Interface mutations in a minibinder designed against a Rhodobacterales rhodanese domain-containing protein

The starting design is a 91-residue minibinder that rests two helices and a long loop against its target, a rhodanese domain-containing protein from Rhodobacterales. All structures and binding changes here are computed, not measured.

Target sequence: MTFTRRHIMALLAAVPFQSLATQSTAQSSDIWSATDSYAALSKGDIRMLDIRTPPEWAETGVAKGAWPVNLHDRSFGKRLFAAQELAQGRPVALICATGGRTGGVLGYLRQSAFAGFIDVSEGMMGSPAGPGWLKLGLPIVPAAEALAALPDVLRA

Starting binder sequence: DELSDEEKREKAEEILERYGEAMDEAEERAEEDDDDDYYDYDSPFFRAQAAMLSALHELFGARGAEALRRYFIETEYGGSVETLFRFLREQ

The two are predicted to dock like this:
């Protein structure tokens, strides 16, 4: 059992109703809202990767507290799992512009039976899942600041 | 359905060889077409990496998942089957 599901879902499983109903009625899968993701990130309960490209980071900034790790880098897979090691059992959330890239990455991870990742499917710019990090006014930092804070093992 | 250790080793070698070929192909494509892909859902590098991990997971089951993660992190994409089996023994 990962701390992620127990910690975040506040499980309310009642099967039957009088039994332990530990699953929350909130978004309980590996897809989280941007608001819930930032709240958990700022408390240190999760880590986050911004898997967009360097021009995108430069244009908008990076979500505050996220590690910028380009999906198209040849070492992306190594850096993804290294981020999970740095998270020390905490979930690693992934965010991109509109949820397409993170949906693809999560698809591959599920096929490979690797758990512990979250899709922030609203993205930075918004998607059908919601308005997105930027429209919600959630904190950002300049790309240079996010890159300067990147742990060495996650650098390209 | 019960492969011997020798048969699993042979299949792992084939998987790692296909992985190397897929990574070489992905690098060749990236050198030829460097401006079209940075918004693409599909990362050829990560696709090759995920395919390798999925195939090894099918071969060694869930108990090998941590060894596979460690193998991938520590060797990137150039390790030998001997290195993989060392990590499998160490868990």
């Amino acid at each position: 059992m990962t701390f992620t599901r127990r910690h975040i879902m506040a499980l309310l499983a009642a099967v039957p109703f009088q039994s332990l109903a530990t699953q929350s009625t909130a978004q309980s899968s590996d897809i989280w809202s941007a608001t819930d993701s930032y709240a958990a990130l700022s408390k240190g309960d999760i880590r986050m990767l911004d898997i967009r490209t360097p021009p995108e980071w430069a244009e908008t900034g990076v979500a505050k507290g996220a590690w910028p790790v380009n999906l198209h880098d040849r070492s992306f897979g190594k850096r993804l799992f290294a981020a999970q090691e740095l998270a020390q059992g905490r979930p690693v959330a992934l965010i991109c512009a509109t949820g397409g890239r993170t949906g693809g990455v999560l698809g591959y991870l599920r096929q490979s039976a690797f758990a512990g990742f979250i899709d922030v499917s609203e993205g930075m710019m918004g998607s059908p899942a919601g308005p997105g990090w930027l429209k919600l006014g959630l904190p950002i930092v300049p790309a240079a600041e996010a890159l300067a804070a990147l742990p060495d093992v996650l650098r390209a | 359905d019960e492969l011997s250790d020798e048969e699993k080793r042979e299949k792992a070698e084939e998987i790692l060889e296909r992985y190397g070929e897929a990574m070489d192909e992905a690098e060749e494509r990236a050198e030829e077409d460097d401006d079209d892909d940075y918004y693409d859902y599909d990362s050829p590098f990560f696709r090759a990496q995920a395919a390798m991990l999925s195939a090894l997971h099918e071969l060694f089951g869930a108990r090998g998942a941590e060894a596979l993660r460690r193998y991938f992190i520590e060797t990137e994409y150039g390790g030998s089957v001997e290195t993989l089996f060392r990590f499998l023994r160490e868990q």

Binder helices 2 and 3 cover a largely hydrophobic surface that includes target F76, F81, Y108 and F114. The loop before helix 2 runs past target H72, and helix 1 reaches target R74. Mutations are made in the binder's parent sequence, the best design so far, and are carried forward only where stated.

The first variant changes H to Y at position 57, where histidine lies against target A113. Engineered into the parent sequence, the mutation is predicted to preserve binding. Tyrosine also reaches target S112, while binder D42 loses its hydrogen bond to target Y108.

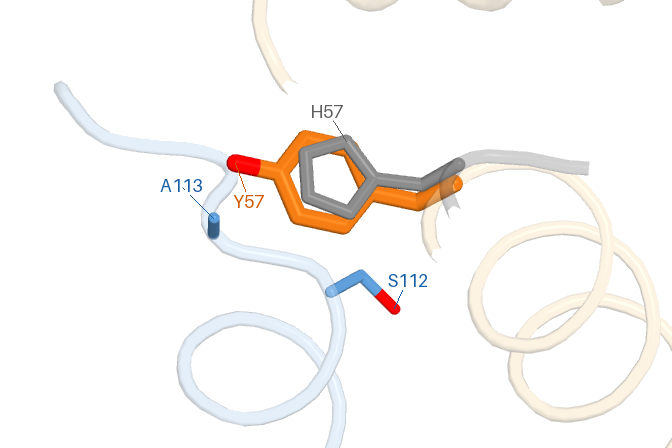
H to Y at position 57 beside target S112 and A113, with the old side chain gray, the new one orange and target residues blue. These views use one predicted model apiece and draw its polar contacts as dashes; the text counts only contacts that most of the models share.

The next combines Y to W at position 39, S to Q at 43 and E to F at 76. Y39 contacts target E56, S43 hydrogen-bonds to the target L71 backbone, and E76 grazes target S75 and K78. The mutations greatly weaken predicted binding. Both new rings find contacts, but the binder shifts, losing the serine's bond and those from binder Y38 and D40 to target H72. The loop may not accommodate larger residues.

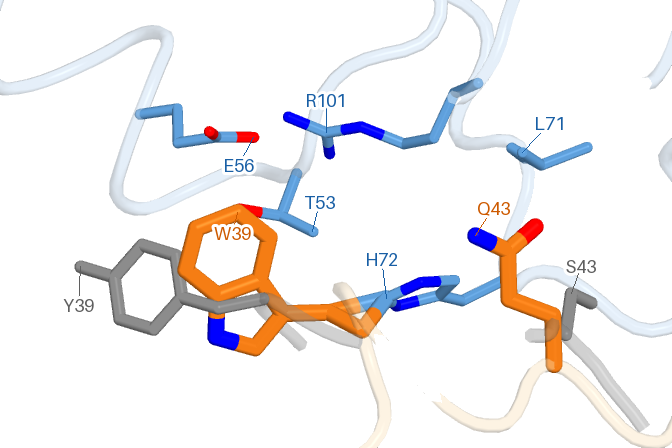
S to Q at position 43 and Y to W at 39, old binder overlaid on the new pose, with target T53, E56, L71, H72 and R101.

R to K at position 69 replaces an arginine that rests on target F81 and F114, hydrogen-bonds to target Q84 and pairs with target E85. This variant is a better predicted binder and becomes the parent sequence. Lysine keeps all but the salt bridge, and binder E76 settles against target S75. The slimmer side chain may fit more easily beside the aromatic rings.

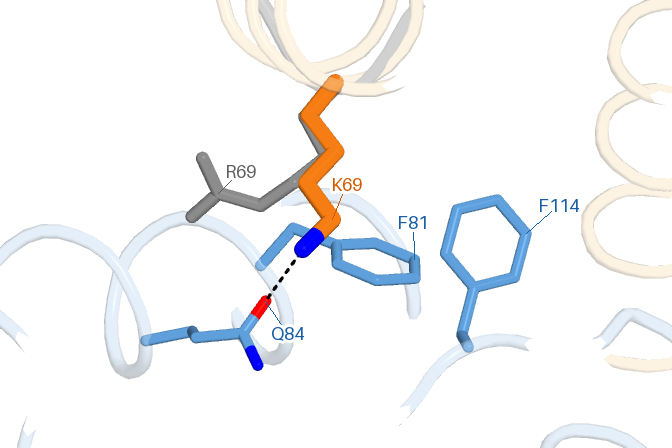
R to K at position 69, old binder overlaid on the new pose, with target F81, Q84 and F114.

D to S at position 42 alters a hydrogen-bond partner of target Y108. In the parent sequence, the mutation loosens modelled binding. Serine only brushes target H72, to which binder D40 loses its backbone bond. Since the first variant tolerates losing the Y108 bond, wider disturbance of the loop may matter more.

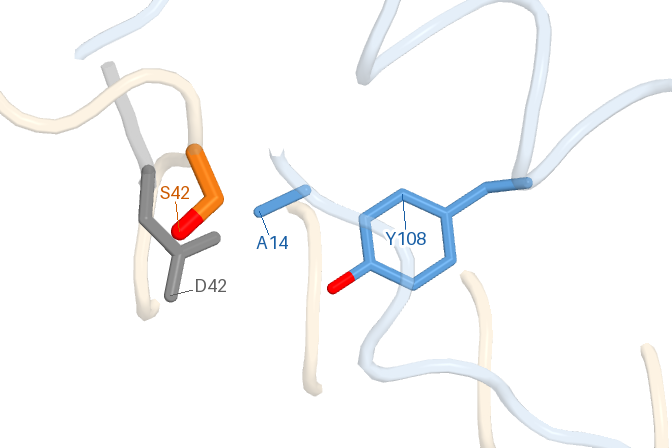
D to S at position 42, old binder overlaid on the new pose, with target A14 and Y108.

F to I at position 72 exchanges a ring lying on target G77, K78 and F81. It has essentially no effect on predicted binding. Isoleucine still covers target G77 and F81, and binder L68 meets target F114, suggesting that the ring is dispensable.

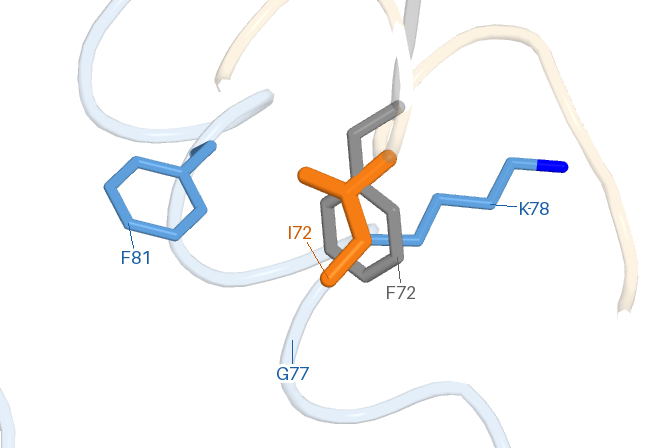
F to I at position 72, with target G77, K78 and F81.

Another variant joins F to W at position 46, H to Y at 57 and E to D at 76. F46 sits among target F76, G77, L80, V105 and Y108, H57 meets target A113, and E76 meets target S75 and K78. It is predicted to be about as good a binder as the parent sequence. Tryptophan adds target L71 and L109 and tyrosine adds target S112, but aspartate disengages, so gains and losses may cancel.

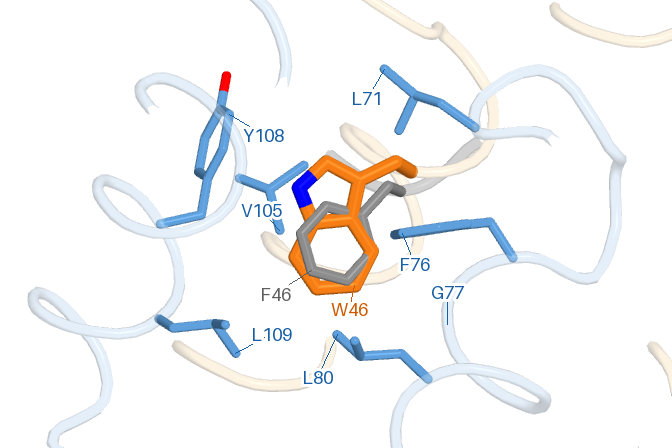
F to W at position 46, with target L71, F76, G77, L80, V105, Y108 and L109.

Next come D to Y at position 36, Y to E at 39 and F to L at 72. D36 has no stable contact, Y39 now touches target R101, and F72 covers target G77, K78 and F81. Built into the parent sequence, the mutations tighten predicted binding, and all are carried forward. Y36 packs against and hydrogen-bonds to target H72, E39 lies between target R101 and the like-charged E56, and leucine retains the ring's contacts. A firmer hold on target H72 is a plausible cause, although no mutation is tested alone.

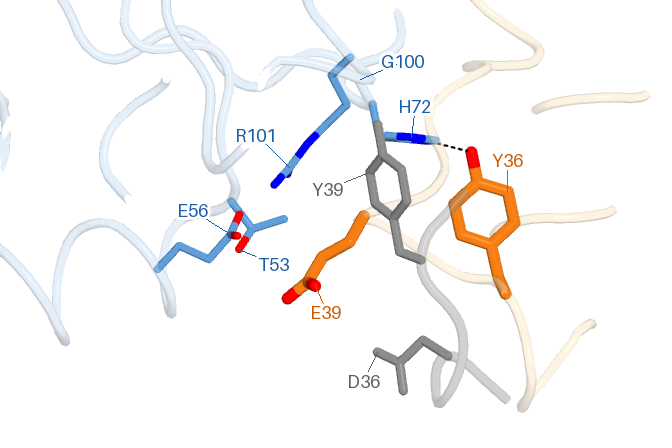
Y to E at position 39 and D to Y at 36, with target T53, E56, H72, G100 and R101.

E to R at position 27, F to W at 45 and L to E at 72 alter, respectively, a salt bridge to target R74, packing along target H72 to R74, and packing on target G77, K78 and F81. They sharply weaken computed binding. The binder shifts, and although W45 bonds to the target H72 backbone, R27 disengages and E72 scarcely reaches the target. Charge repulsion at 27 and a carboxylate beside target F81 may both contribute.

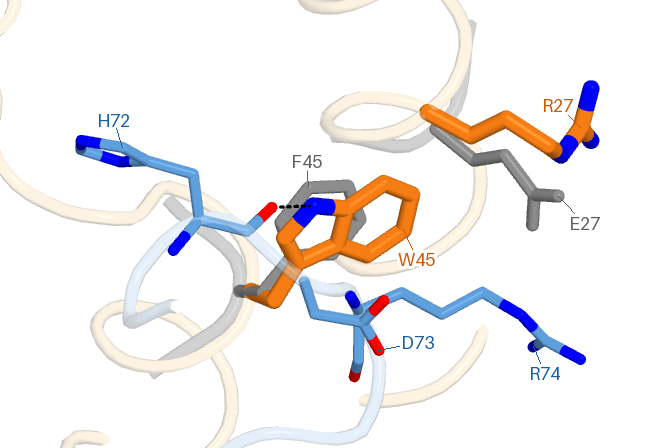
F to W at position 45 and E to R at 27, with target H72, D73 and R74.

M to F at position 23 changes another neighbor of target R74. The variant is a far worse predicted binder than the parent sequence. Phenylalanine still touches that arginine, and binder E39 leaves target R101, which hardly explains so large a loss.

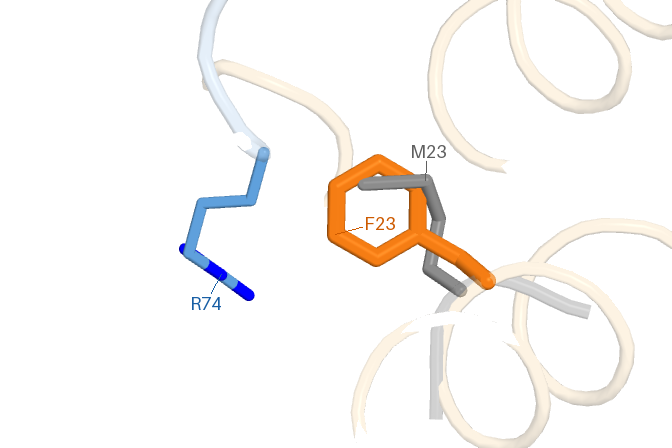
M to F at position 23, with target R74.

S to N at position 43 accompanies A to Q at 62 and I to F at 73. S43 bonds to the target L71 backbone, A62 lacks a steady partner, and I73 spans target F81, A82 and E85. Introduced together, they loosen predicted binding substantially. N43 adds a bond to the target D73 backbone and Q62 skims target A113, but F73 retains only target A82. Lost packing on target F81 or a disturbed loop could be responsible.

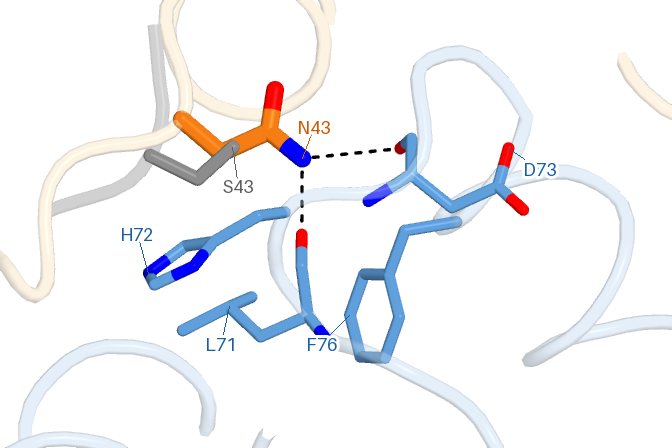
S to N at position 43, with target L71, H72, D73 and F76.

A further variant carries E to D at position 39, S to A at 43 and Q to E at 49. E39 touches target E56 and R101, while the target backbone bonds to S43 at L71 and to Q49 at R74 and G77. The mutations weaken modelled binding. D39 loses contact, and of those bonds only the one to target G77 survives, probably because alanine and glutamate side chains lack hydrogen-bond donors.

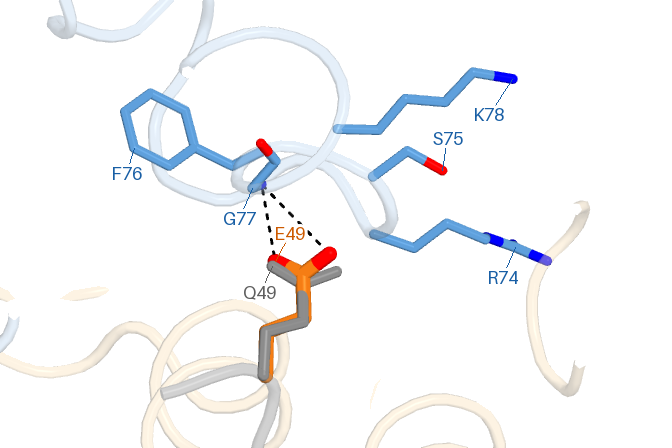
Q to E at position 49, with target R74, S75, F76, G77 and K78.

G to E at position 78 affects a loop residue with no lasting target contact. The variant is predicted to bind less well than the parent sequence. Glutamate finds no partner either, so the contacts offer no direct explanation, though the loop may need glycine's flexibility.

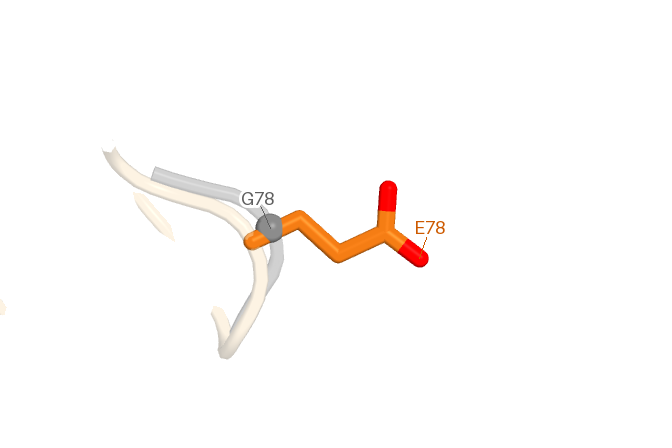
G to E at position 78, with no target residue near enough to draw.

D to S at position 42, F to K at 45 and A to F at 50 are tested together. D42 and A50 contact target Y108, and F45 lines target H72 to R74. In the parent sequence, they greatly loosen predicted binding. F50 stays on target Y108, but S42 detaches and K45 only grazes target H72. Lysine near target R74 may compound the cost already seen for serine.

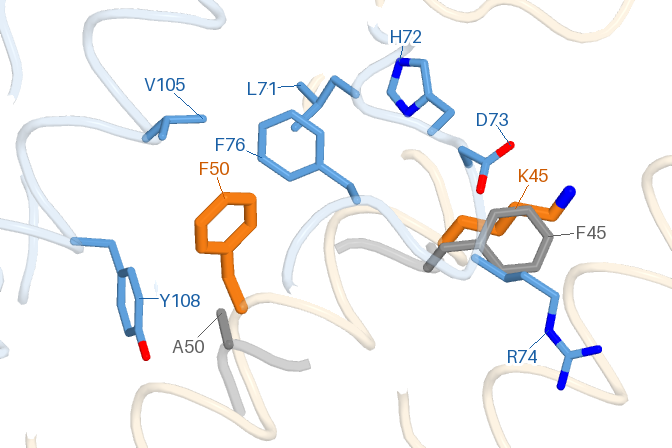
A to F at position 50 and F to K at 45, with target L71, H72, D73, R74, F76, V105 and Y108.

M to D at position 23 is combined with L to Y at 72 and Y to Q at 77. M23 and Y77 both touch target R74, and L72 covers target G77, K78 and F81. The set strongly weakens computed binding. D23 gains a salt bridge to target R74, but Q77 disengages, Y72 leaves target F81, and loop bonds to target H72 disappear. The new charge pair apparently cannot offset these losses.

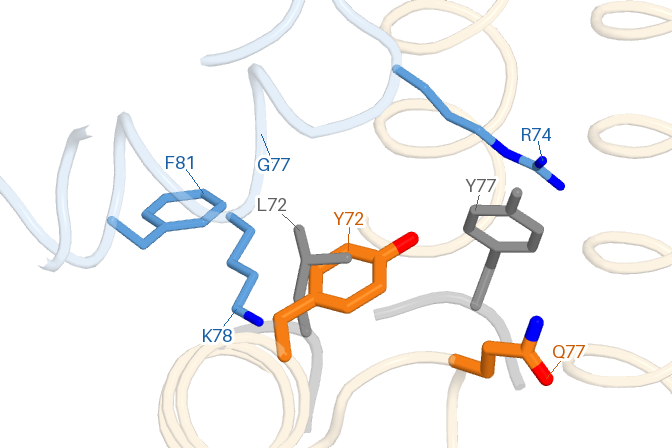
L to Y at position 72 and Y to Q at 77, with target R74, G77, K78 and F81.

H to Y at position 57 recurs, with histidine now only skimming target S112 and A113. The variant is expected to bind about as well as the parent sequence. Tyrosine rests on target A113, a contact that seems peripheral.

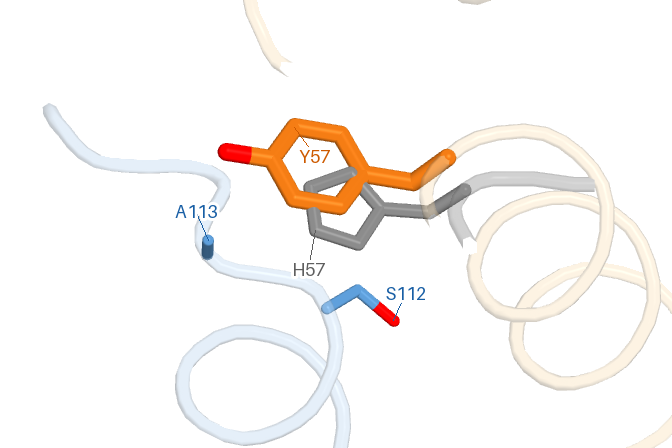
H to Y at position 57, with target S112 and A113.

K to F at position 69 replaces the lysine contacting target F81, Q84 and F114. Engineered into the parent sequence, it loosens predicted binding severely. Phenylalanine keeps only target F81, suggesting that this site prefers a flexible chain whose tip can hydrogen-bond to target Q84, as lysine and arginine do.

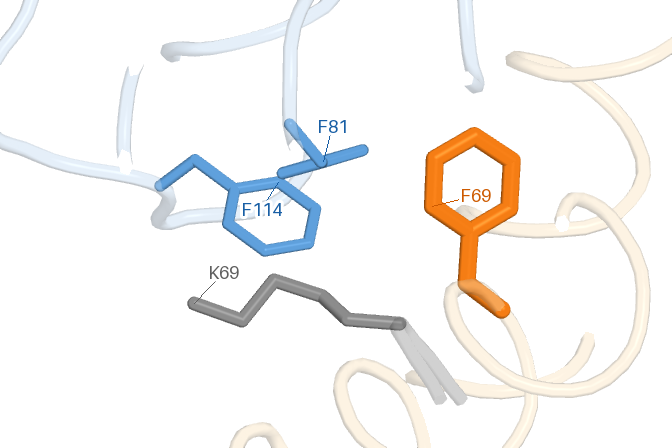
K to F at position 69, old binder overlaid on the new pose, with target F81 and F114.

Y to T at position 38 changes a residue that holds target H72 through packing and a backbone hydrogen bond. It weakens modelled binding. Threonine makes no stable contact and binder Y36 also releases the histidine, so the two tyrosines may act together.

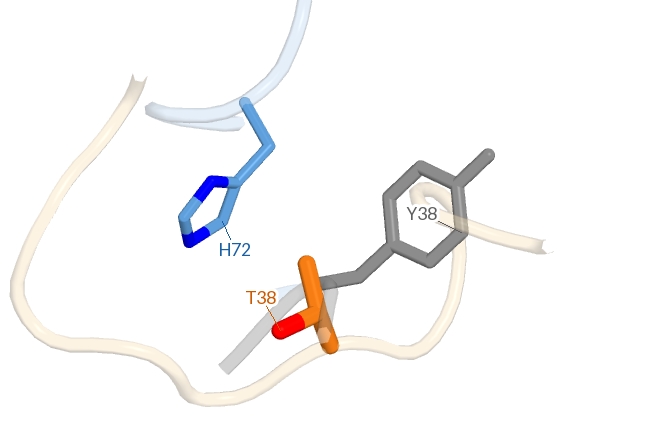
Y to T at position 38, old binder overlaid on the new pose, with target H72.

D to A at position 42 comes with L to A at 53 and I to N at 73. D42 bonds to target Y108, L53 lies on target F81 and F114, and I73 spans target F81, A82 and E85. The variant is a much poorer predicted binder than the parent sequence. A42 touches target Y108 without bonding, and neither A53 nor N73 reaches target F81, so lost hydrophobic packing probably contributes.

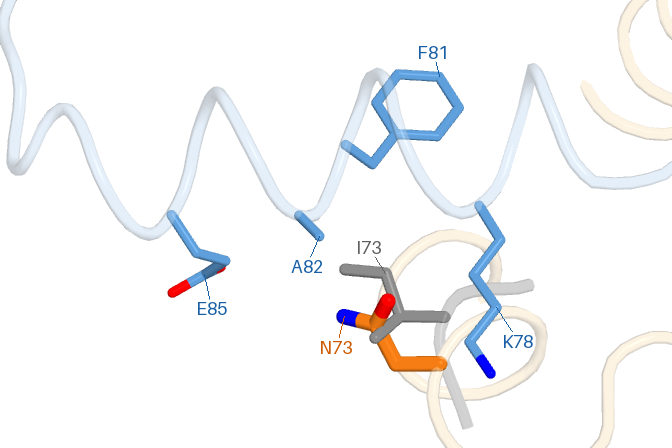
I to N at position 73, with target K78, F81, A82 and E85.

The best design carries D to Y at position 36, Y to E at 39, R to K at 69 and F to L at 72. Its interface is modelled with confidence, and it is predicted to bind far better than the starting design.

Final binder sequence: DELSDEEKREKAEEILERYGEAMDEAEERAEEDDDYDYEDYDSPFFRAQAAMLSALHELFGARGAEALKRYLIETEYGGSVETLFRFLREQ

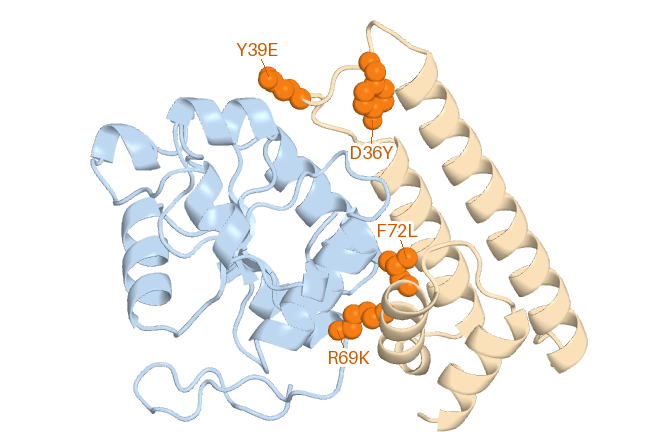
The final complex, with the target pale blue, the binder pale orange and side chains that differ from the start as orange spheres.

The predictions favor aliphatic side chains at binder positions 53, 72 and 73 around target F81, lysine at 69 reaching target Q84, and a large aromatic at 46. They also favor a loop that holds target L71 and H72 through binder Y36, Y38, D40 and S43, with aspartate retained at 42. Binder M23, E27, F45, Q49 and Y77 surround target R74, while position 57 accepts histidine or tyrosine.

Single mutations argue against phenylalanine at 23 or 69, threonine at 38, serine at 42 and glutamate at 78. Combined mutations argue, less certainly, against positive charge at 27 or 45, replacing serine at 43, and small or polar side chains in the hydrophobic cluster at 53, 72 and 73.